Researcher: The target is the redox-sensitive transcriptional activator SoxR: MPQIPEKIHELTVGQVAARSGAAVSALHFYESKGLISSRRTAGNQRRYSRDTLRRVAFVRAAQRVGIPLATIRAALAELPEERTP

The starting nanobody, numbered sequentially along its chain, is: EVQLAESGGGLVEPGGSLRLSCAASGRFDGILLMGWGRQAPGKQRELVATIFSNGRIYYVDSVKGRFTISRDNAKNTVYLQMNSLKPEDTAVYYCNAVVRQGRDDIAFSWGQGTQVTVSS

The two are predicted to dock like this:
Amino acid sequence: MPQIPEKIHELTVGQVAARSGAAVSALHFYESKGLISSRRTAGNQRRYSRDTLRRVAFVRAAQRVGIPLATIRAALAELPEERTP
Amino acid sequence: EVQLAESGGGLVEPGGSLRLSCAASGRFDGILLMGWGRQAPGKQRELVATIFSNGRIYYVDSVKGRFTISRDNAKNTVYLQMNSLKPEDTAVYYCNAVVRQGRDDIAFSWGQGTQVTVSS
Repeated sequence: MPQIPEKIHELTVGQVAARSGAAVSALHFYESKGLISSRRTAGNQRRYSRDTLRRVAFVRAAQRVGIPLATIRAALAELPEERTP
Repeated sequence: EVQLAESGGGLVEPGGSLRLSCAASGRFDGILLMGWGRQAPGKQRELVATIFSNGRIYYVDSVKGRFTISRDNAKNTVYLQMNSLKPEDTAVYYCNAVVRQGRDDIAFSWGQGTQVTVSS
């Protein structure tokens, strides 16, 4: 089975920012706090999975209601996959 | 869009109790969390309590031991039992929800609010 290139299924930080509405600096901050994660390319560029868009959207919404980041991180670890109702 | 309908506010004496209700309706695929915030005159809105879809509960320190959040999953309704009320609890109480709308969309919403007044 041929392996699908990671570029097709991964996003740059700029693409995540554009699609989520989060600033690049916010995305770096979220990563430093363990809320999202990335891979590094040979050129040391961050790449994010598509699931990252949903995680960023959740973090931003939860922050707007005032939930502390540590609580958000704990809740993310326990949330089920969001692919079906 | 998500509609949140709060009820149960009112005027109560110090030491009294009230129970707030909030029902979520409208277009969404699932509720990730529901909760309550409040805003006193001249102050910023603050978090009061949150219940997550997995049953995890969070309270702000000022209400721990006095307020209890609960949820009826079948009705998409959250409740806030407020006991041992103090004048400092006087505020407009807002229901909030974070919901999934489709595969990748997350939305949050606040209700219109219900007034709670604790006064002699």

Modeller: Every structure and outcome here is computed, with each swap's effect inferred from a predicted complex rather than measured.

Researcher: The first candidate is R100K/F108W, in the binder's CDR3. Arg100 has no stable contact, while Phe108 rests on target Arg64 and Val65. What happens?

Modeller: It ranks about the same, so the starting design remains the current lead. Lys100 also finds no partner, and Trp108 trades target Val65 for Ala61. The larger ring seems to offer no net gain.

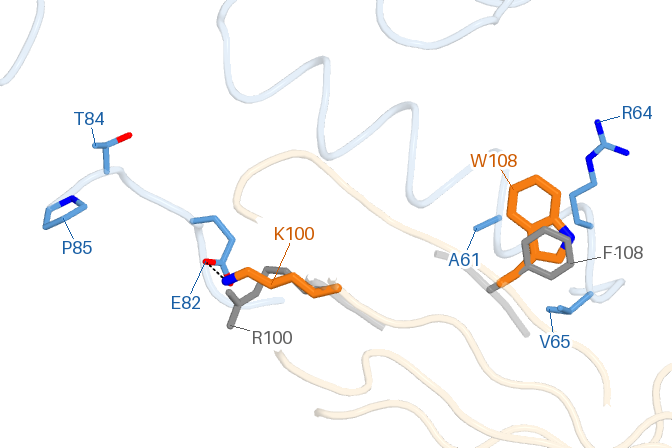
R100K/F108W near target Ala61, Arg64, Val65 and Glu82, with old side chains gray, new ones orange and target residues blue. These views use one predicted model apiece and draw its polar contacts as dashes; a bond that most other predictions lack is treated as absent in the text.

Researcher: What about F52L/R100Y? Alongside the unengaged Arg100, this replaces Phe52 in CDR2, which touches target Phe58, Ile67, Thr71 and Ala75.

Modeller: It is less likely to bind, by the model, and is dropped. Tyr100 reaches target Arg54, but Leu52 only grazes target Phe58 and Ala75, and binder Asn96 loses target Val65. Leucine may be too small for this largely nonpolar patch.

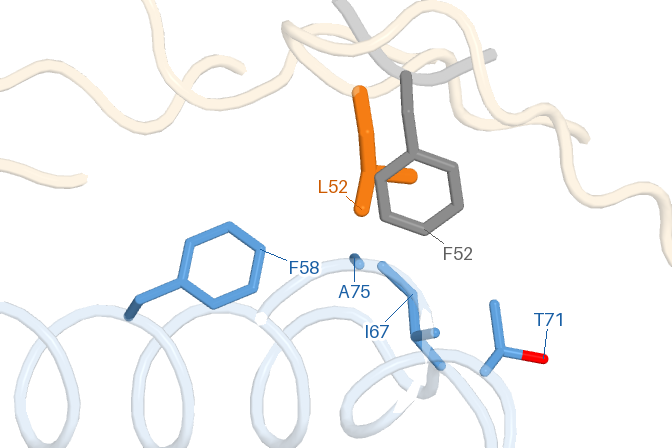
F52L with target Phe58, Ile67, Thr71 and Ala75.

Researcher: R56I/Y58K is also in CDR2. Binder Arg56 lies against target Ala74, and binder Tyr58 against target Pro68.

Modeller: That ranks worse and is set aside. Ile56 meets target Glu78 instead, and Lys58 meets target Thr71. Aromatic rings pair well with proline, so losing tyrosine is a plausible cost, though either swap could be responsible.

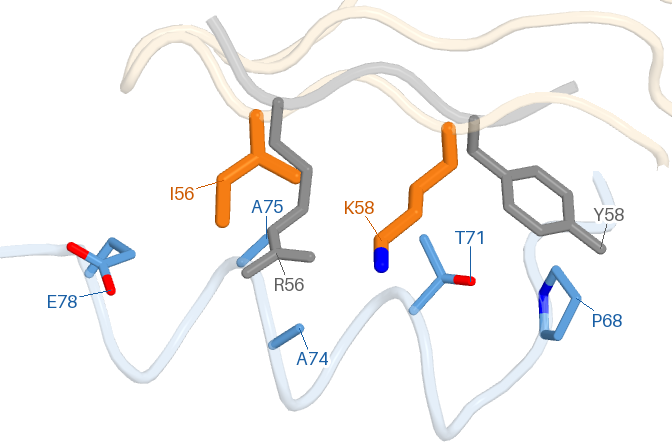
R56I/Y58K with target Pro68, Thr71, Ala74 and Glu78.

Researcher: And R56L/A107S? Arg56 touches target Ala74, while Ala107 in CDR3 has no lasting contact.

Modeller: This pair is predicted to strengthen binding and becomes the current lead. Leu56 covers target Ala74 and Ala75, while Ser107 stays unengaged. Leucine probably suits the methyl groups on that helix, although its effect is not separated from the serine's.

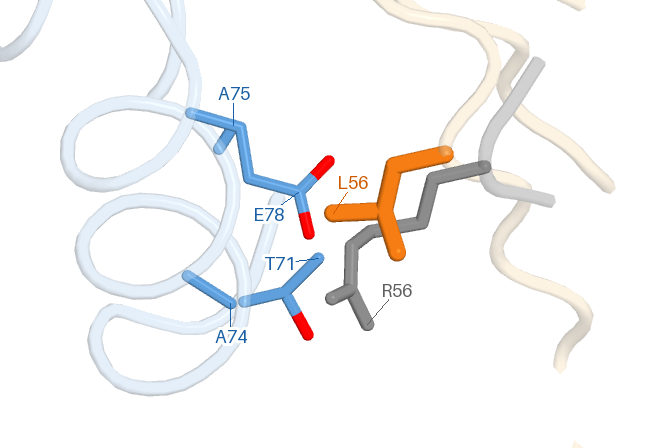
R56L with target Thr71, Ala74, Ala75 and Glu78.

Researcher: How does N96H/V98H/I106L fare in CDR3? Asn96 touches target Val65, Val98 touches target Ala61, and Ile106 spans target Arg54, Ala57 and Phe58.

Modeller: It comes out behind in the prediction, so the current lead stands. The histidines keep the old partners, but Leu106 retains only target Ala57. Despite some new contacts elsewhere, binder Leu32 and Leu33 also lose target Phe58. Uncovering that ring may be the cost.

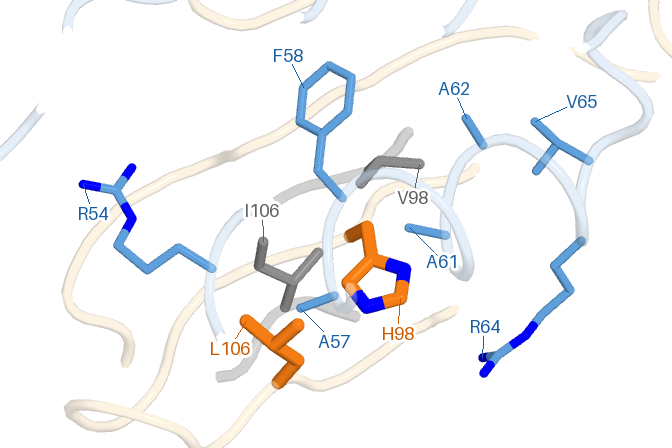
V98H/I106L with target Arg54, Ala57, Phe58 and Ala61.

Researcher: What does F108N do alone? In the current lead, binder Phe108 leans on target Arg64.

Modeller: It is predicted to boost binding and is carried forward. Asn108 only brushes target Ala61, Arg64 and Val65, and binder Ile106 loses target Arg54. The contacts do not explain the gain, but a large ring appears unnecessary here.

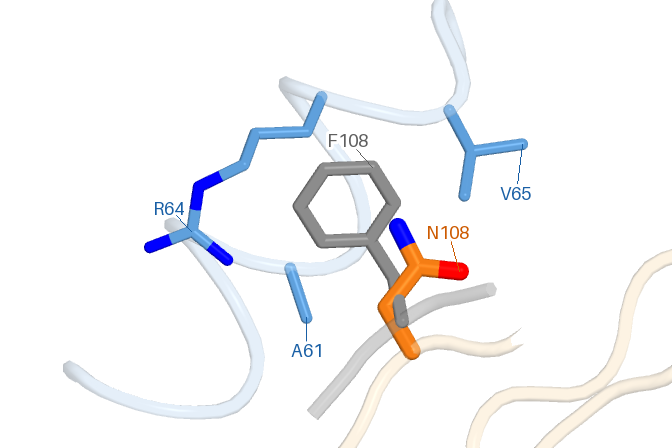
F108N with target Ala61, Arg64 and Val65.

Researcher: Take L33Y/T50I/N54Y. Leu33 in CDR1 touches target Phe58, while Thr50 and Asn54 in CDR2 touch target Ile67 and Glu78, respectively.

Modeller: It ranks far worse and is discarded. The model cannot place the binder with confidence, so there are no new contacts to read. All three side chains grow, which might crowd the interface, but none can be singled out.

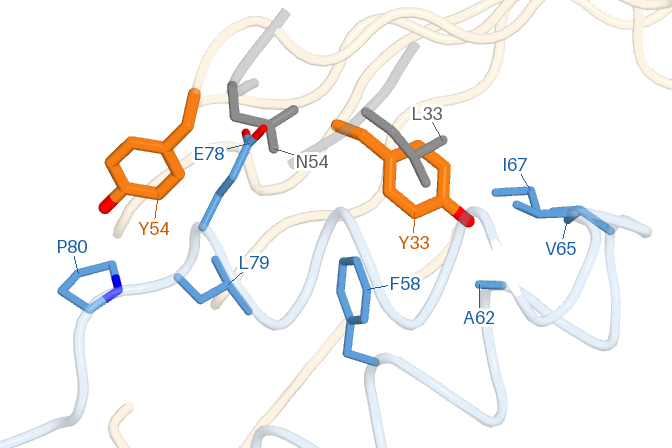
L33Y/N54Y with target Phe58, Ile67, Glu78 and Leu79.

Researcher: What about Y58G? Binder Tyr58 now sits against target Pro68 and Thr71.

Modeller: The candidate is much less likely to bind, by the model, and is not kept. No reliable arrangement emerges. Glycine removes the whole side chain, suggesting that the ring anchors CDR2, though added backbone flexibility could also matter.

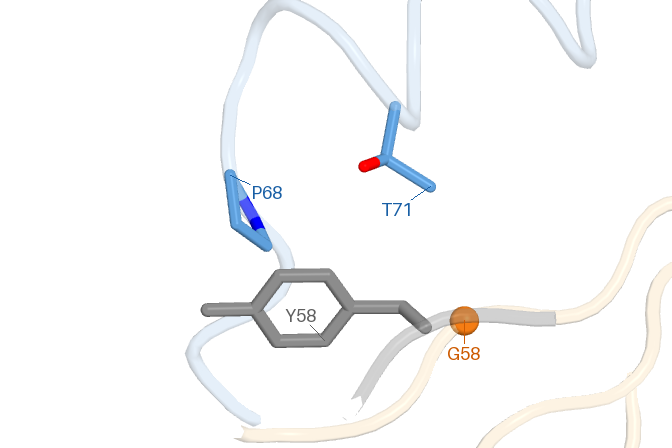
Y58G with target Pro68 and Thr71.

Researcher: Next is F52L/R103L. Binder Phe52 spans target Phe58, Ile67, Thr71 and Ala75, and Arg103 in CDR3 lies near the similarly charged target Arg50.

Modeller: It falls far behind in the prediction, leaving the current lead unchanged. Leu52 keeps only target Phe58, Leu103 has no settled partner, and binder Leu56 loses target Ala74. Any relief of charge repulsion seems outweighed by thinner CDR2 packing.

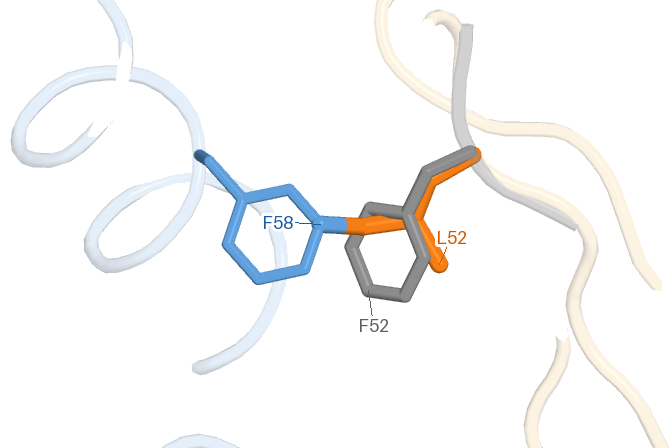
F52L beside target Phe58, with the old binder laid onto the new pose.

Researcher: And F52L/D104R? Binder Phe52 has those same partners, and Asp104 in CDR3 forms a salt bridge with target Arg50.

Modeller: This is predicted to weaken binding greatly and is dropped. Leu52 holds only target Phe58 and Ala75. Arg104 touches target Arg19 and brings positive charge close to both it and Arg50. Turning attraction into repulsion probably compounds the lost packing.

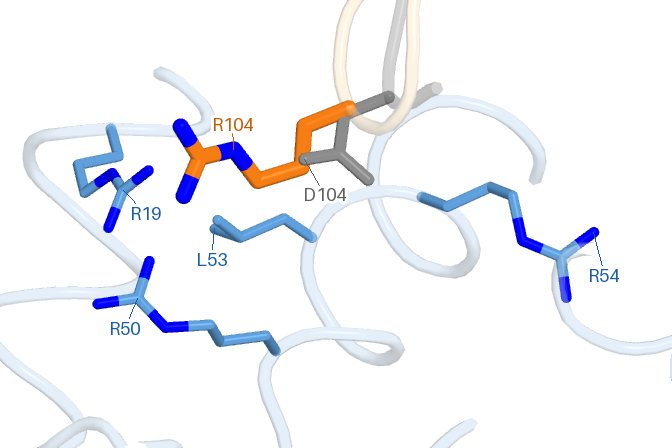
D104R with target Arg19, Arg50, Leu53 and Arg54.

Researcher: How about L32V/V98I? Leu32 in CDR1 contacts target Phe58, and binder Val98 contacts target Ala61.

Modeller: It ranks worse, so neither swap stays. Both new residues keep those partners, while binder Asn54 slips off target Glu78. A subtle change of fit is possible, but the contacts give no clear cause.

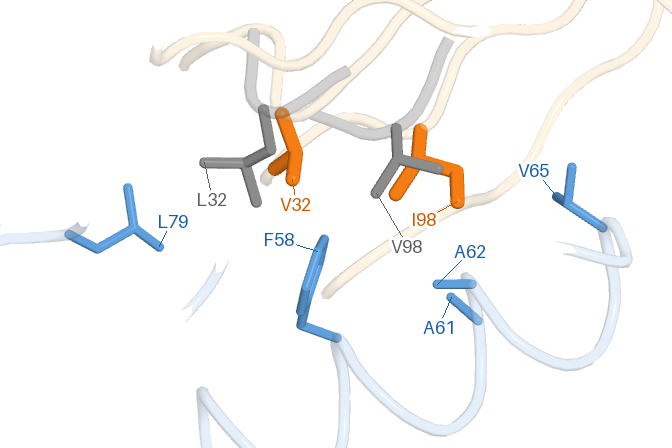
L32V/V98I with target Phe58, Ala61, Ala62 and Leu79.

Researcher: T50M/V98I changes binder Thr50, on target Ile67, together with Val98, on target Ala61. What follows?

Modeller: The pair is predicted to diminish binding, and the current lead holds. Met50 adds target Val65 and Ile98 adds target Phe58, so extra contact does not account for the result. Longer side chains may fit awkwardly here.

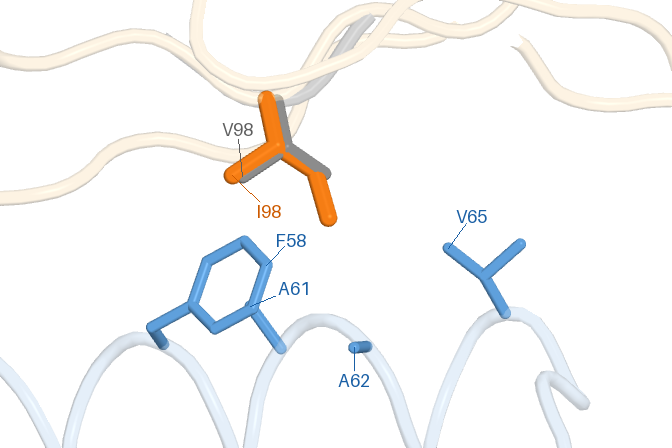
V98I with target Phe58, Ala61, Ala62 and Val65.

Researcher: What does Y58A do, replacing the binder ring that meets target Pro68 and Thr71?

Modeller: It ranks far worse and is left behind, again without a dependable placement. Alanine is less flexible than glycine yet fares similarly, which points to the missing tyrosine side chain as the cause.

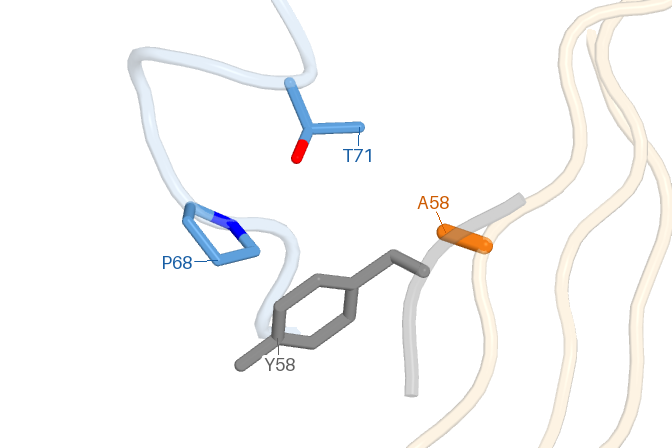
Y58A with target Pro68 and Thr71.

Researcher: Consider N54D/N96K/V98F. These binder residues touch target Glu78, Val65 and Ala61, respectively.

Modeller: It comes out far behind in the prediction and is discarded. The binder docks differently. Asp54 forms a salt bridge with target Arg64, Lys96 forms one with target Glu78, and Phe98 lands on target Ile67, Thr71 and Ala75. The new charges and bulk probably disfavor the original fit, and the new pairings do not compensate.

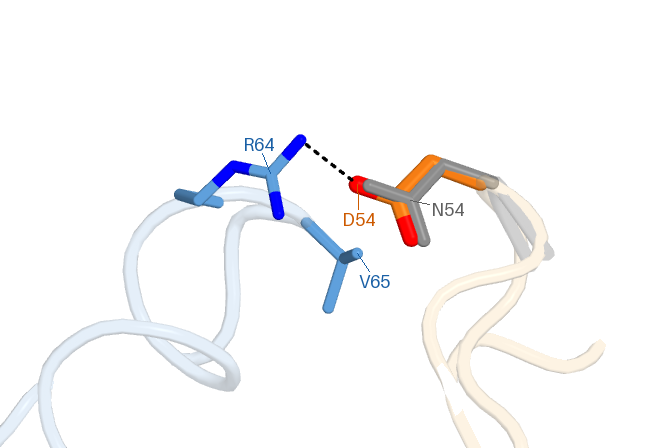
N54D beside target Arg64 and Val65, with the old binder laid onto the new pose.

Researcher: What about L32Y/L33G/N108P? Both CDR1 leucines touch target Phe58, while binder Asn108 skims target Ala61, Arg64 and Val65.

Modeller: It is more likely to bind, by the model, and becomes the current lead. Tyr32 contacts target Phe58 and Leu79, Gly33 has no stable partner, and Pro108 settles on target Ala61 and Arg64. Binder Leu47 gains target Gly66, while binder Thr50 loses target Ile67. Glycine may make room for the tyrosine, and proline may steady CDR3, but their contributions cannot be separated.

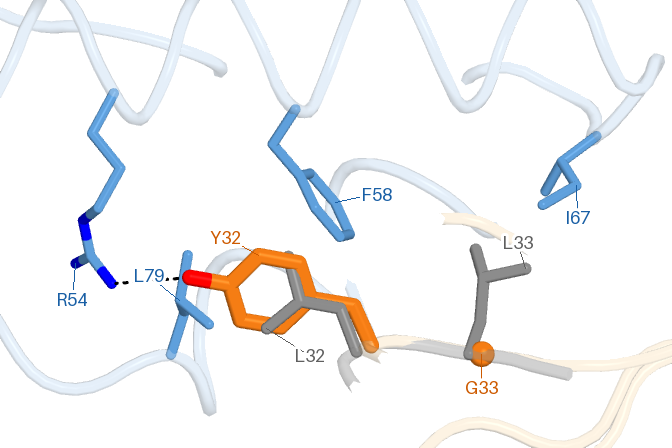
L32Y/L33G with target Arg54, Phe58, Ile67 and Leu79.

Researcher: And Q101L/I106V in CDR3? Gln101 has no lasting contact, and Ile106 lies across target Arg54, Ala57 and Phe58.

Modeller: It ranks better, so both swaps are kept. Leu101 remains unengaged, and Val106 keeps target Ala57 and Phe58 but not Arg54. Binder Val98 gains target Ala62, while binder Asp104 loses a hydrogen bond to the backbone of target Arg54. The shorter valine may let the loop sit more snugly, though either swap could contribute.

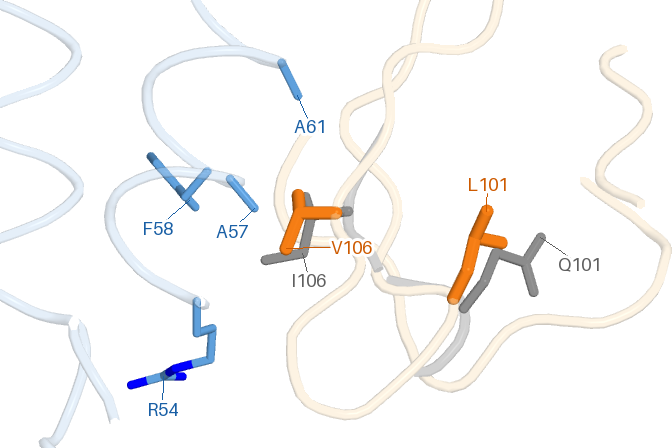
Q101L/I106V with target Arg54, Ala57, Phe58 and Ala61.

Researcher: Which design is best overall?

Modeller: That last candidate, carrying L32Y/L33G/R56L/Q101L/I106V/A107S/N108P. It ranks far better than the start, with a confidently predicted interface: EVQLAESGGGLVEPGGSLRLSCAASGRFDGIYGMGWGRQAPGKQRELVATIFSNGLIYYVDSVKGRFTISRDNAKNTVYLQMNSLKPEDTAVYYCNAVVRLGRDDVSPSWGQGTQVTVSS

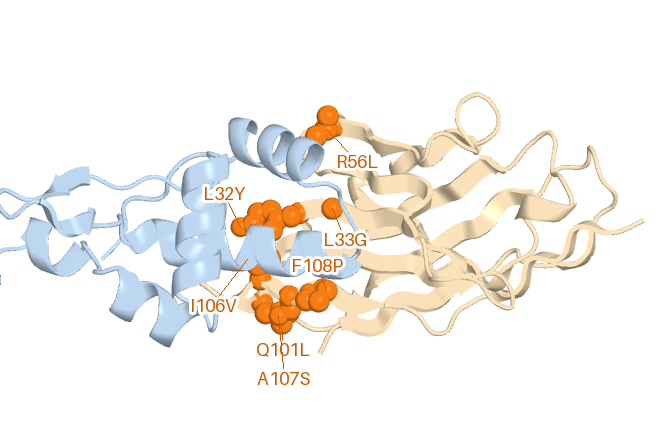
The whole final complex, with the target pale blue, the binder pale orange and side chains that differ from the start as orange spheres.

Researcher: What does this target want from a binder?

Modeller: The predictions favor aromatic rings over its largely nonpolar surface. Binder Tyr58 on target Pro68 has the clearest support, from single swaps. Binder Phe52 spans target Phe58, Ile67, Thr71 and Ala75, and every candidate replacing it falls behind, though always with another swap. Binder Tyr32, next to Gly33, covers target Phe58 and Leu79 and hydrogen-bonds to target Arg54.

Against the target's helical alanines, the predictions favor modest nonpolar side chains: binder Leu56 on Ala74 and Ala75, Val98 on Ala61 and Ala62, Val106 on Ala57, and Pro108 on Ala61. Opposite charges complete the modelled interface, pairing binder Asp104 with target Arg50 and binder Arg100 with target Glu82.

Above all, the predictions argue against stripping the ring from binder position 58. On evidence from combined swaps, they also disfavor shrinking binder position 52, enlarging positions 50, 54, 96 or 98, and putting a positive charge at 104.